User: An aromatic ring on a loop, belonging to a phenylalanine, marks this site on an SMI1/KNR4 family protein from Bacteroidota. How does this 92-residue minibinder meet it?

Target: MLKLKELREKWVIENTLYGSAADPEYLRSFQKENNVIIPEDLMTYFKSLNGTGGECTNELYEFYSIDRIVKVKDEFKNKKGIPDYKGLLAINEISKLYVFANFTFDLFVYAIKLYPDFSDENEVYILCGEKYQKIANSFSEFVELYLNDAKELYFPTRE

Starting binder: MKKKAEEIFERMKDLSEILKELTESDDDDPDLNEEIIQEVFDFLLDFRDFMRDLRKKYKEEESKELIKELRASLKELLKNFEKFRKKVSNKQ

A model of the two together, with the target as the first chain:
Amino acid sequence: MLKLKELREKWVIENTLYGSAADPEYLRSFQKENNVIIPEDLMTYFKSLNGTGGECTNELYEFYSIDRIVKVKDEFKNKKGIPDYKGLLAINEISKLYVFANFTFDLFVYAIKLYPDFSDENEVYILCGEKYQKIANSFSEFVELYLNDAKELYFPTRE
Amino acid sequence: MKKKAEEIFERMKDLSEILKELTESDDDDPDLNEEIIQEVFDFLLDFRDFMRDLRKKYKEEESKELIKELRASLKELLKNFEKFRKKVSNKQ
Repeated sequence: MLKLKELREKWVIENTLYGSAADPEYLRSFQKENNVIIPEDLMTYFKSLNGTGGECTNELYEFYSIDRIVKVKDEFKNKKGIPDYKGLLAINEISKLYVFANFTFDLFVYAIKLYPDFSDENEVYILCGEKYQKIANSFSEFVELYLNDAKELYFPTRE
Repeated sequence: MKKKAEEIFERMKDLSEILKELTESDDDDPDLNEEIIQEVFDFLLDFRDFMRDLRKKYKEEESKELIKELRASLKELLKNFEKFRKKVSNKQ
């Protein structure tokens, strides 16, 4: 179950501006243009908080509003950066992932797999350059990890 | 807590100065560039951990003011790192 109240309270305590409810037109267009179904928990999140208002939190996480949600491949295809995400673009497992959050400077990127039909799971991955790992099976589970300061939310920088 | 905050401010200042010097230098030292990139990333994780500790221990006006000062200093570091990152990325 999505802990939406707890997420809101965390951001309020941190004095983080959160977004405004997503335009229903954007939600319909996103699903149609990408041929995907937004799962109900992520849909509820977009219809309420809808990101961190274009800013990072005090702890350096930024959550995206619906208008910034984009495929991993599209986000990084034309970017030269550090970390360098180019090595992930050919990986089939990454092909259906959509970026919904980052840790500052895209040191870590968090992405969710979206499907053209209803799915019982929407896998969440952490990405760091060419490294990737599944860390959750839904947006709700990812939010639980985030609220608990879980170790799954980072890769060690020097190992 | 105050001693740790002073250490965080000093690290941000030191890293910012190094990044400015490297960005303005005509010399290219790939080993030094890689080391400073790793130092910045290590710092960001330490900063996150410190902000978590600050939130949990100081939920009063003193913590809010310190957080404001920390974020202002961080903004300067991030600006300098972005310039450096673009320079290094364009040379690759």

Advisor: Binder helix 3 lies against that residue, Phe105, while helix 2 crosses the target's Leu60 and Phe103, with salt bridges toward either end. All structures and binding effects here are computed, with no experimental measurement behind them.

User: The first trial is F47M+R55K. What happens?

Advisor: In helix 2, Phe47 rests on target Leu60, and Arg55 pairs with target Glu59 and Asp149 near the like-charged Lys10. The change is predicted to impair binding. Met47 still reaches Leu60, but Lys55 loses both salt bridges while staying near Lys10, a plausible cause. The starting design remains the current lead.

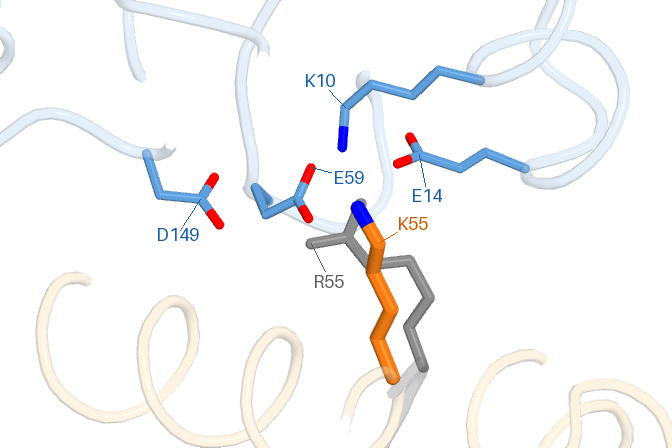
R55K is shown with target Lys10, Glu14, Glu59 and Asp149, with the old side chain gray, the new one orange and target residues blue. These views use one predicted model apiece and draw its polar contacts as dashes; the discussion ignores those that don't recur across predictions.

User: What about F47L+R48K?

Advisor: Next to Phe47 and its Leu60 contact, binder Arg48 lies against target Glu59, Tyr61 and Phe103, hydrogen bonding to Tyr61. This pair is computed to be unfavorable. Both replacements keep their packing partners, but the hydrogen bond disappears, as does binder Arg52's salt bridge to Glu59. Lysine may preserve charge without matching arginine's reach and bonding geometry.

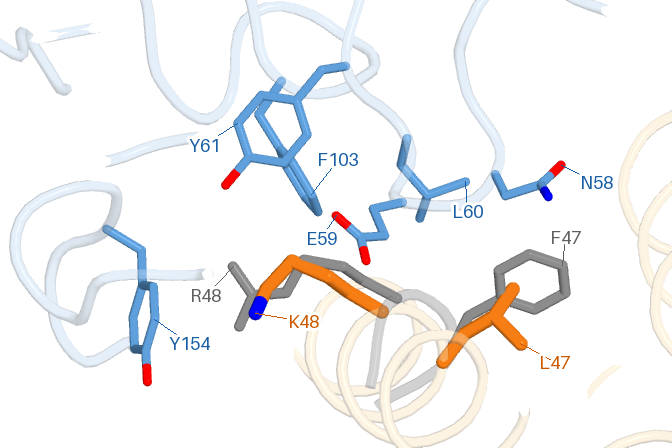
R48K and F47L appear with target Glu59, Leu60, Tyr61 and Phe103.

User: And R48V+R52A?

Advisor: This replaces Arg48, the partner of target Tyr61, and Arg52, which pairs with target Glu59 and Asp149. It is predicted to diminish binding sharply. The binder shifts, Val48 meets target Phe103 and Phe108, and Ala52 has no stable partner. Losing both arginines probably loosens the hold on this acidic patch.

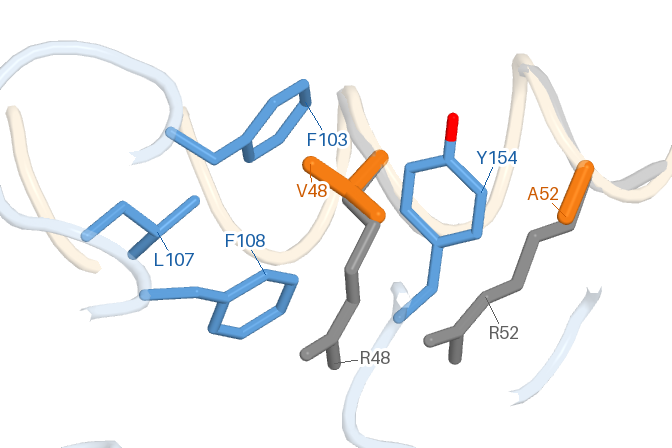
R48V and R52A are shown near target Phe103 and Phe108, with the old binder laid onto the new pose.

User: How does I37V+S89A fare?

Advisor: Ile37 in helix 2 contacts target Ile82, and Ser89 in helix 3 grazes target Lys80. Predicted binding is essentially unchanged, so neither is kept. The smaller residues make the same contacts, suggesting the trimmed atoms contribute little.

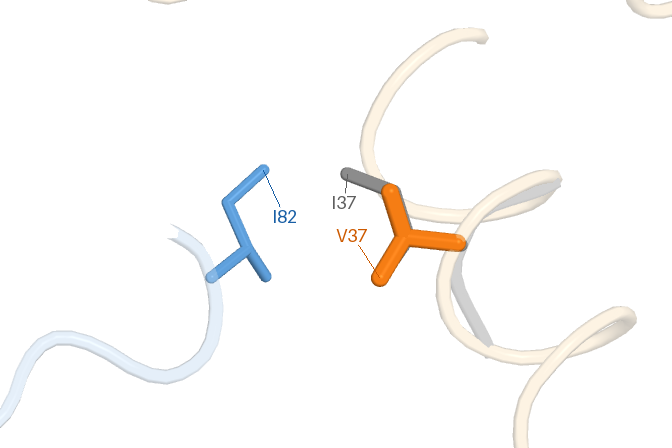
I37V is shown beside target Ile82.

User: What does R48D+L74V do?

Advisor: Arg48 bonds to target Tyr61 beside Glu59, while Leu74 in helix 3 brushes target Leu60. The result is computed to be strongly unfavorable. No reliable placement emerges, so new contacts are unknown, though Glu59 could repel an aspartate here.

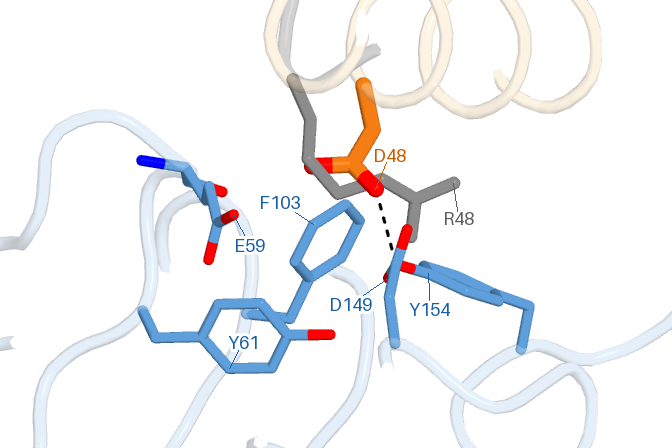
R48D appears with target Glu59, Tyr61, Phe103 and Asp149.

User: And Y58H+L78F?

Advisor: The binder's loop residue Tyr58 has no lasting target contact, and Leu78 in helix 3 sits against target Thr104 and Phe105. Together the substitutions are predicted to improve binding, and this becomes the current lead. Phe78 keeps the same partners, His58 remains unengaged, and binder Arg55 gains contact with target Ile13. Aromatic packing against Phe105 may help, but neither substitution is tested alone.

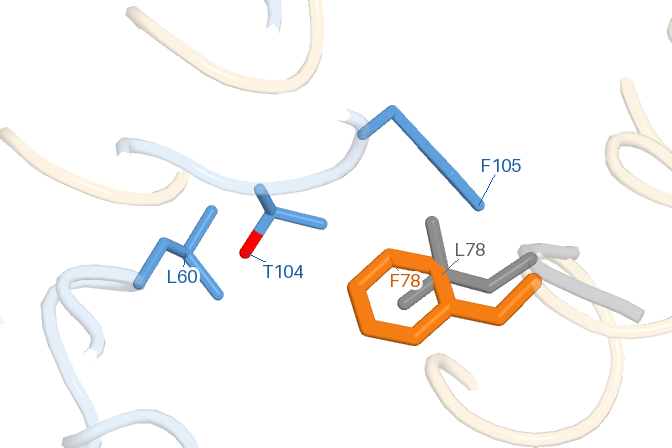
L78F is shown with target Leu60, Thr104 and Phe105.

User: What comes of L44H+R55Y?

Advisor: Leu44 in helix 2 nestles against target Leu60 and Phe103, while Arg55 lies along target Ile13 and Glu14 and pairs with Glu59 and Asp149. The combination is predicted to impair binding severely. His44 touches target Thr104 instead, and Tyr55 keeps the packing without the salt bridges. Both lost hydrophobic contact and lost charge could contribute.

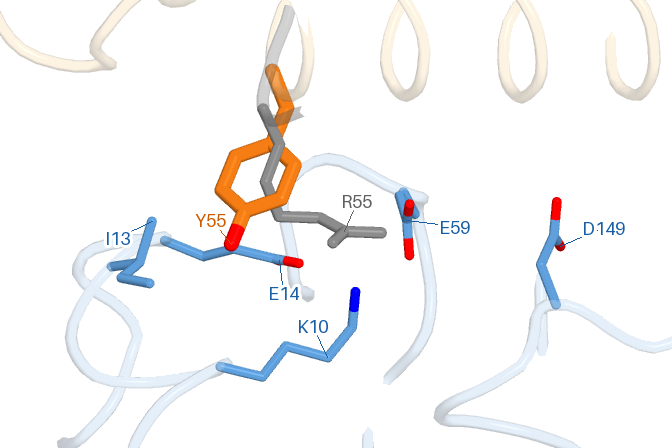
R55Y appears among target Ile13, Glu14, Glu59 and Asp149.

User: How about R52I+F78V?

Advisor: Binder Arg52 forms salt bridges to target Glu59 and Asp149, and Phe78 covers target Thr104 and Phe105. The computed effect is about neutral, and the current lead stays. Ile52 still touches both acids, while Val78 retains only Phe105. Binder Val40, Leu44 and Glu82 also settle against that ring, perhaps offsetting the losses.

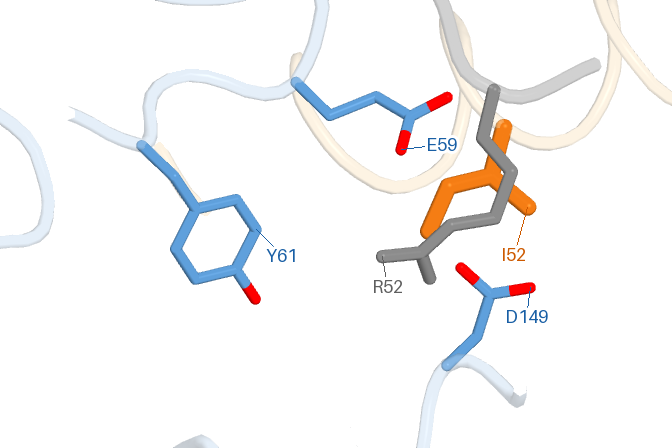
R52I is shown with target Glu59, Tyr61 and Asp149.

User: What happens with L44W+R52H?

Advisor: Leu44 contacts target Leu60 and Phe103, and Arg52 pairs with those same two acids. This variant is computed to be highly unfavorable. The binder repositions, with Trp44 against target Phe103 and Tyr154 and His52 scarcely reaching Asp149. Binder Leu45 and Phe47 lose hydrophobic contacts too, suggesting tryptophan is too bulky here.

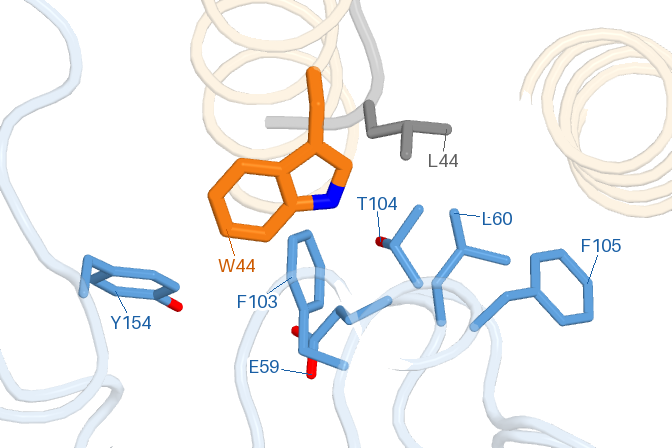
L44W appears with target Leu60, Phe103 and Tyr154.

User: And L45A+R48F?

Advisor: Leu45 in helix 2 touches target Phe103, Phe108 and Thr157, and Arg48 bonds to target Tyr61. Replacing both is predicted to diminish binding greatly. The binder cannot be placed with confidence. Alanine presumably gives up hydrophobic packing, and a phenylalanine side chain cannot supply arginine's hydrogen bond.

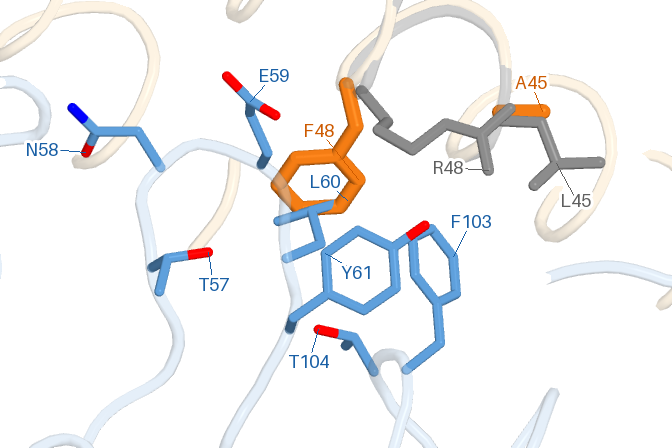
R48F and L45A are laid onto the earlier design's pose, near target Glu59, Tyr61 and Phe103.

User: What about R71L+F81V?

Advisor: In helix 3, Arg71 hydrogen bonds to target Asn58 and the backbone of Cys56, while Phe81 leans on target Phe105. The pair is predicted to impair binding substantially, and the bound arrangement becomes uncertain. Leucine cannot make those bonds and valine may fall short of the ring, but their effects cannot be separated.

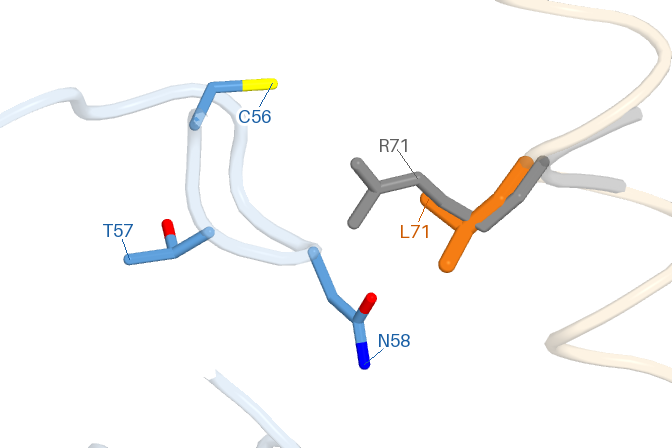
R71L is laid onto the earlier design's pose, beside target Cys56, Thr57 and Asn58.

User: How does E82L+Q92S compare?

Advisor: Glu82 in binder helix 3 skims target Phe105, and the terminal Gln92 has no steady partner. Predicted binding stays about level, so neither is carried forward. Leu82 packs against Phe105 and Ser92 grazes target Lys80, but binder Val88 leaves target Ile82, possibly cancelling any gain.

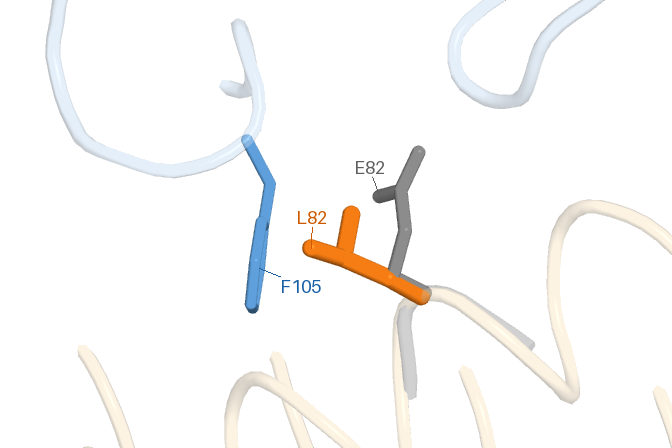
E82L is shown beside target Phe105.

User: And F47K+V88T?

Advisor: Phe47 covers target Leu60, and Val88 in helix 3 contacts target Ile82. These substitutions are computed to be very unfavorable, leaving no dependable pose. Both bring polar groups to hydrophobic partners, which probably makes burial costly.

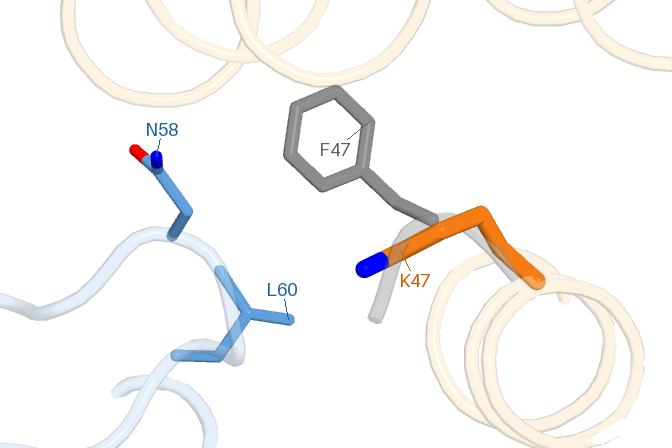
F47K appears with target Asn58 and Leu60.

User: What does I67M+R85L do?

Advisor: In helix 3, Ile67 lightly touches target Asn58, while Arg85 lies against target Ile82 and Phe105 and hydrogen bonds to their backbones. The change is predicted to boost binding, and both substitutions join the current lead. Met67 brushes target Ile13 and Asn58, and Leu85 rests on Phe105. Binder Arg55 gains a salt bridge to target Glu14, and binder His58 reaches Ile13. Leucine may suit the ring, but other contacts are lost, so the explanation is incomplete.

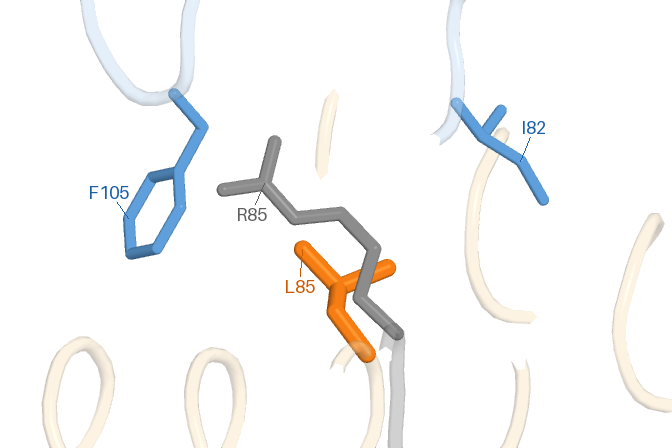
R85L is shown with target Ile82 and Phe105.

User: What does L44H+R55Y do in this background?

Advisor: Leu44 now touches target Leu60 and Thr104, and Arg55 pairs with target Glu14, Glu59 and Asp149. Once again the pair is predicted to impair binding severely, this time without a trustworthy pose. The likely costs remain added polarity beside Leu60 and lost charge among the acids.

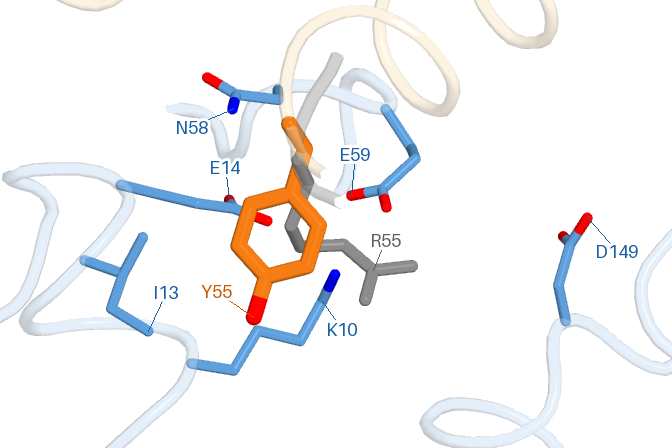
R55Y appears with target Lys10, Glu14, Glu59 and Asp149.

User: How about R55T+F78L?

Advisor: Binder Arg55 holds those same salt bridges, and Phe78 rests on target Phe105. This trial is computed to be strongly unfavorable. Thr55 touches target Glu14 and hydrogen bonds to target Asn58 but forms no salt bridges, while Leu78 keeps Phe105. Since valine at position 78 is tolerated alongside R52I, losing Arg55 seems the likelier cause.

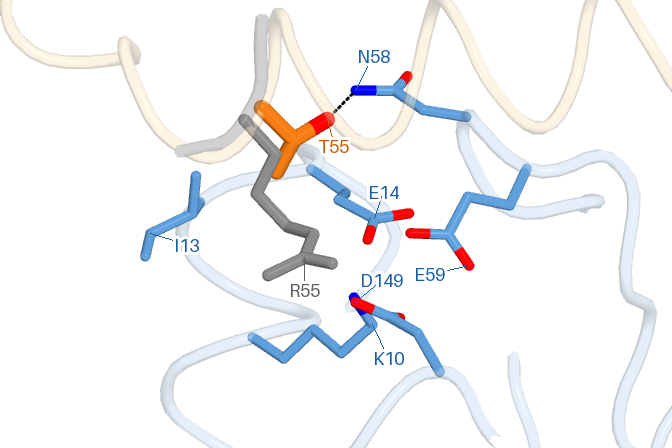
R55T is shown with target Glu14, Asn58, Glu59 and Asp149.

User: Which design comes out best overall?

Advisor: The one carrying Y58H+I67M+L78F+R85L, which is predicted to improve binding over the start and has a confidently modelled interface.

Final binder: MKKKAEEIFERMKDLSEILKELTESDDDDPDLNEEIIQEVFDFLLDFRDFMRDLRKKHKEEESKELMKELRASLKELFKNFEKFLKKVSNKQ

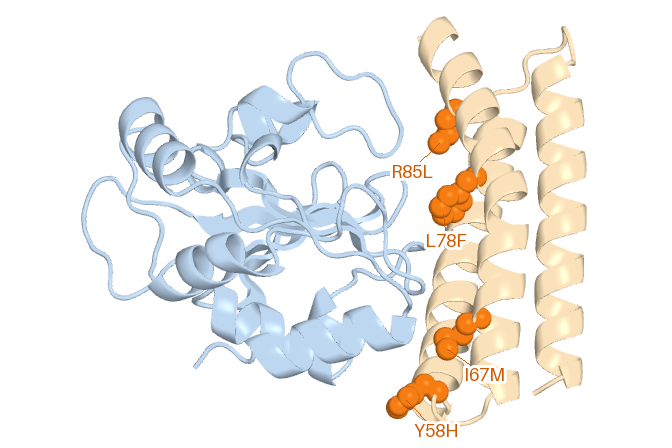
The whole final complex shows the target in pale blue and the binder in pale orange, with side chains that differ from the start as orange spheres.

User: What does this target want from a binder?

Advisor: The predictions favor a hydrophobic center flanked by charge, although paired substitutions leave individual roles inferred. On binder helix 2, that means Leu44, Leu45 and Phe47 over target Leu60 and Phe103, Arg48 bonding to target Tyr61, and Arg55 reaching target Glu14, Glu59 and Asp149. Binder Glu35, Glu39 and Asp42 pair with target Arg158, but are never varied.

On helix 3, they favor hydrophobic residues at 78, 81 and 85 around target Phe105, with Arg71 bonding to the target backbone. Binder positions 37, 82, 89 and 92 look tolerant, and 52 accepts isoleucine alongside F78V. The predictions argue against replacing Arg48 or Arg55, even with lysine, putting histidine or tryptophan at 44, placing lysine at 47, or shrinking the side chains at 45 and 81.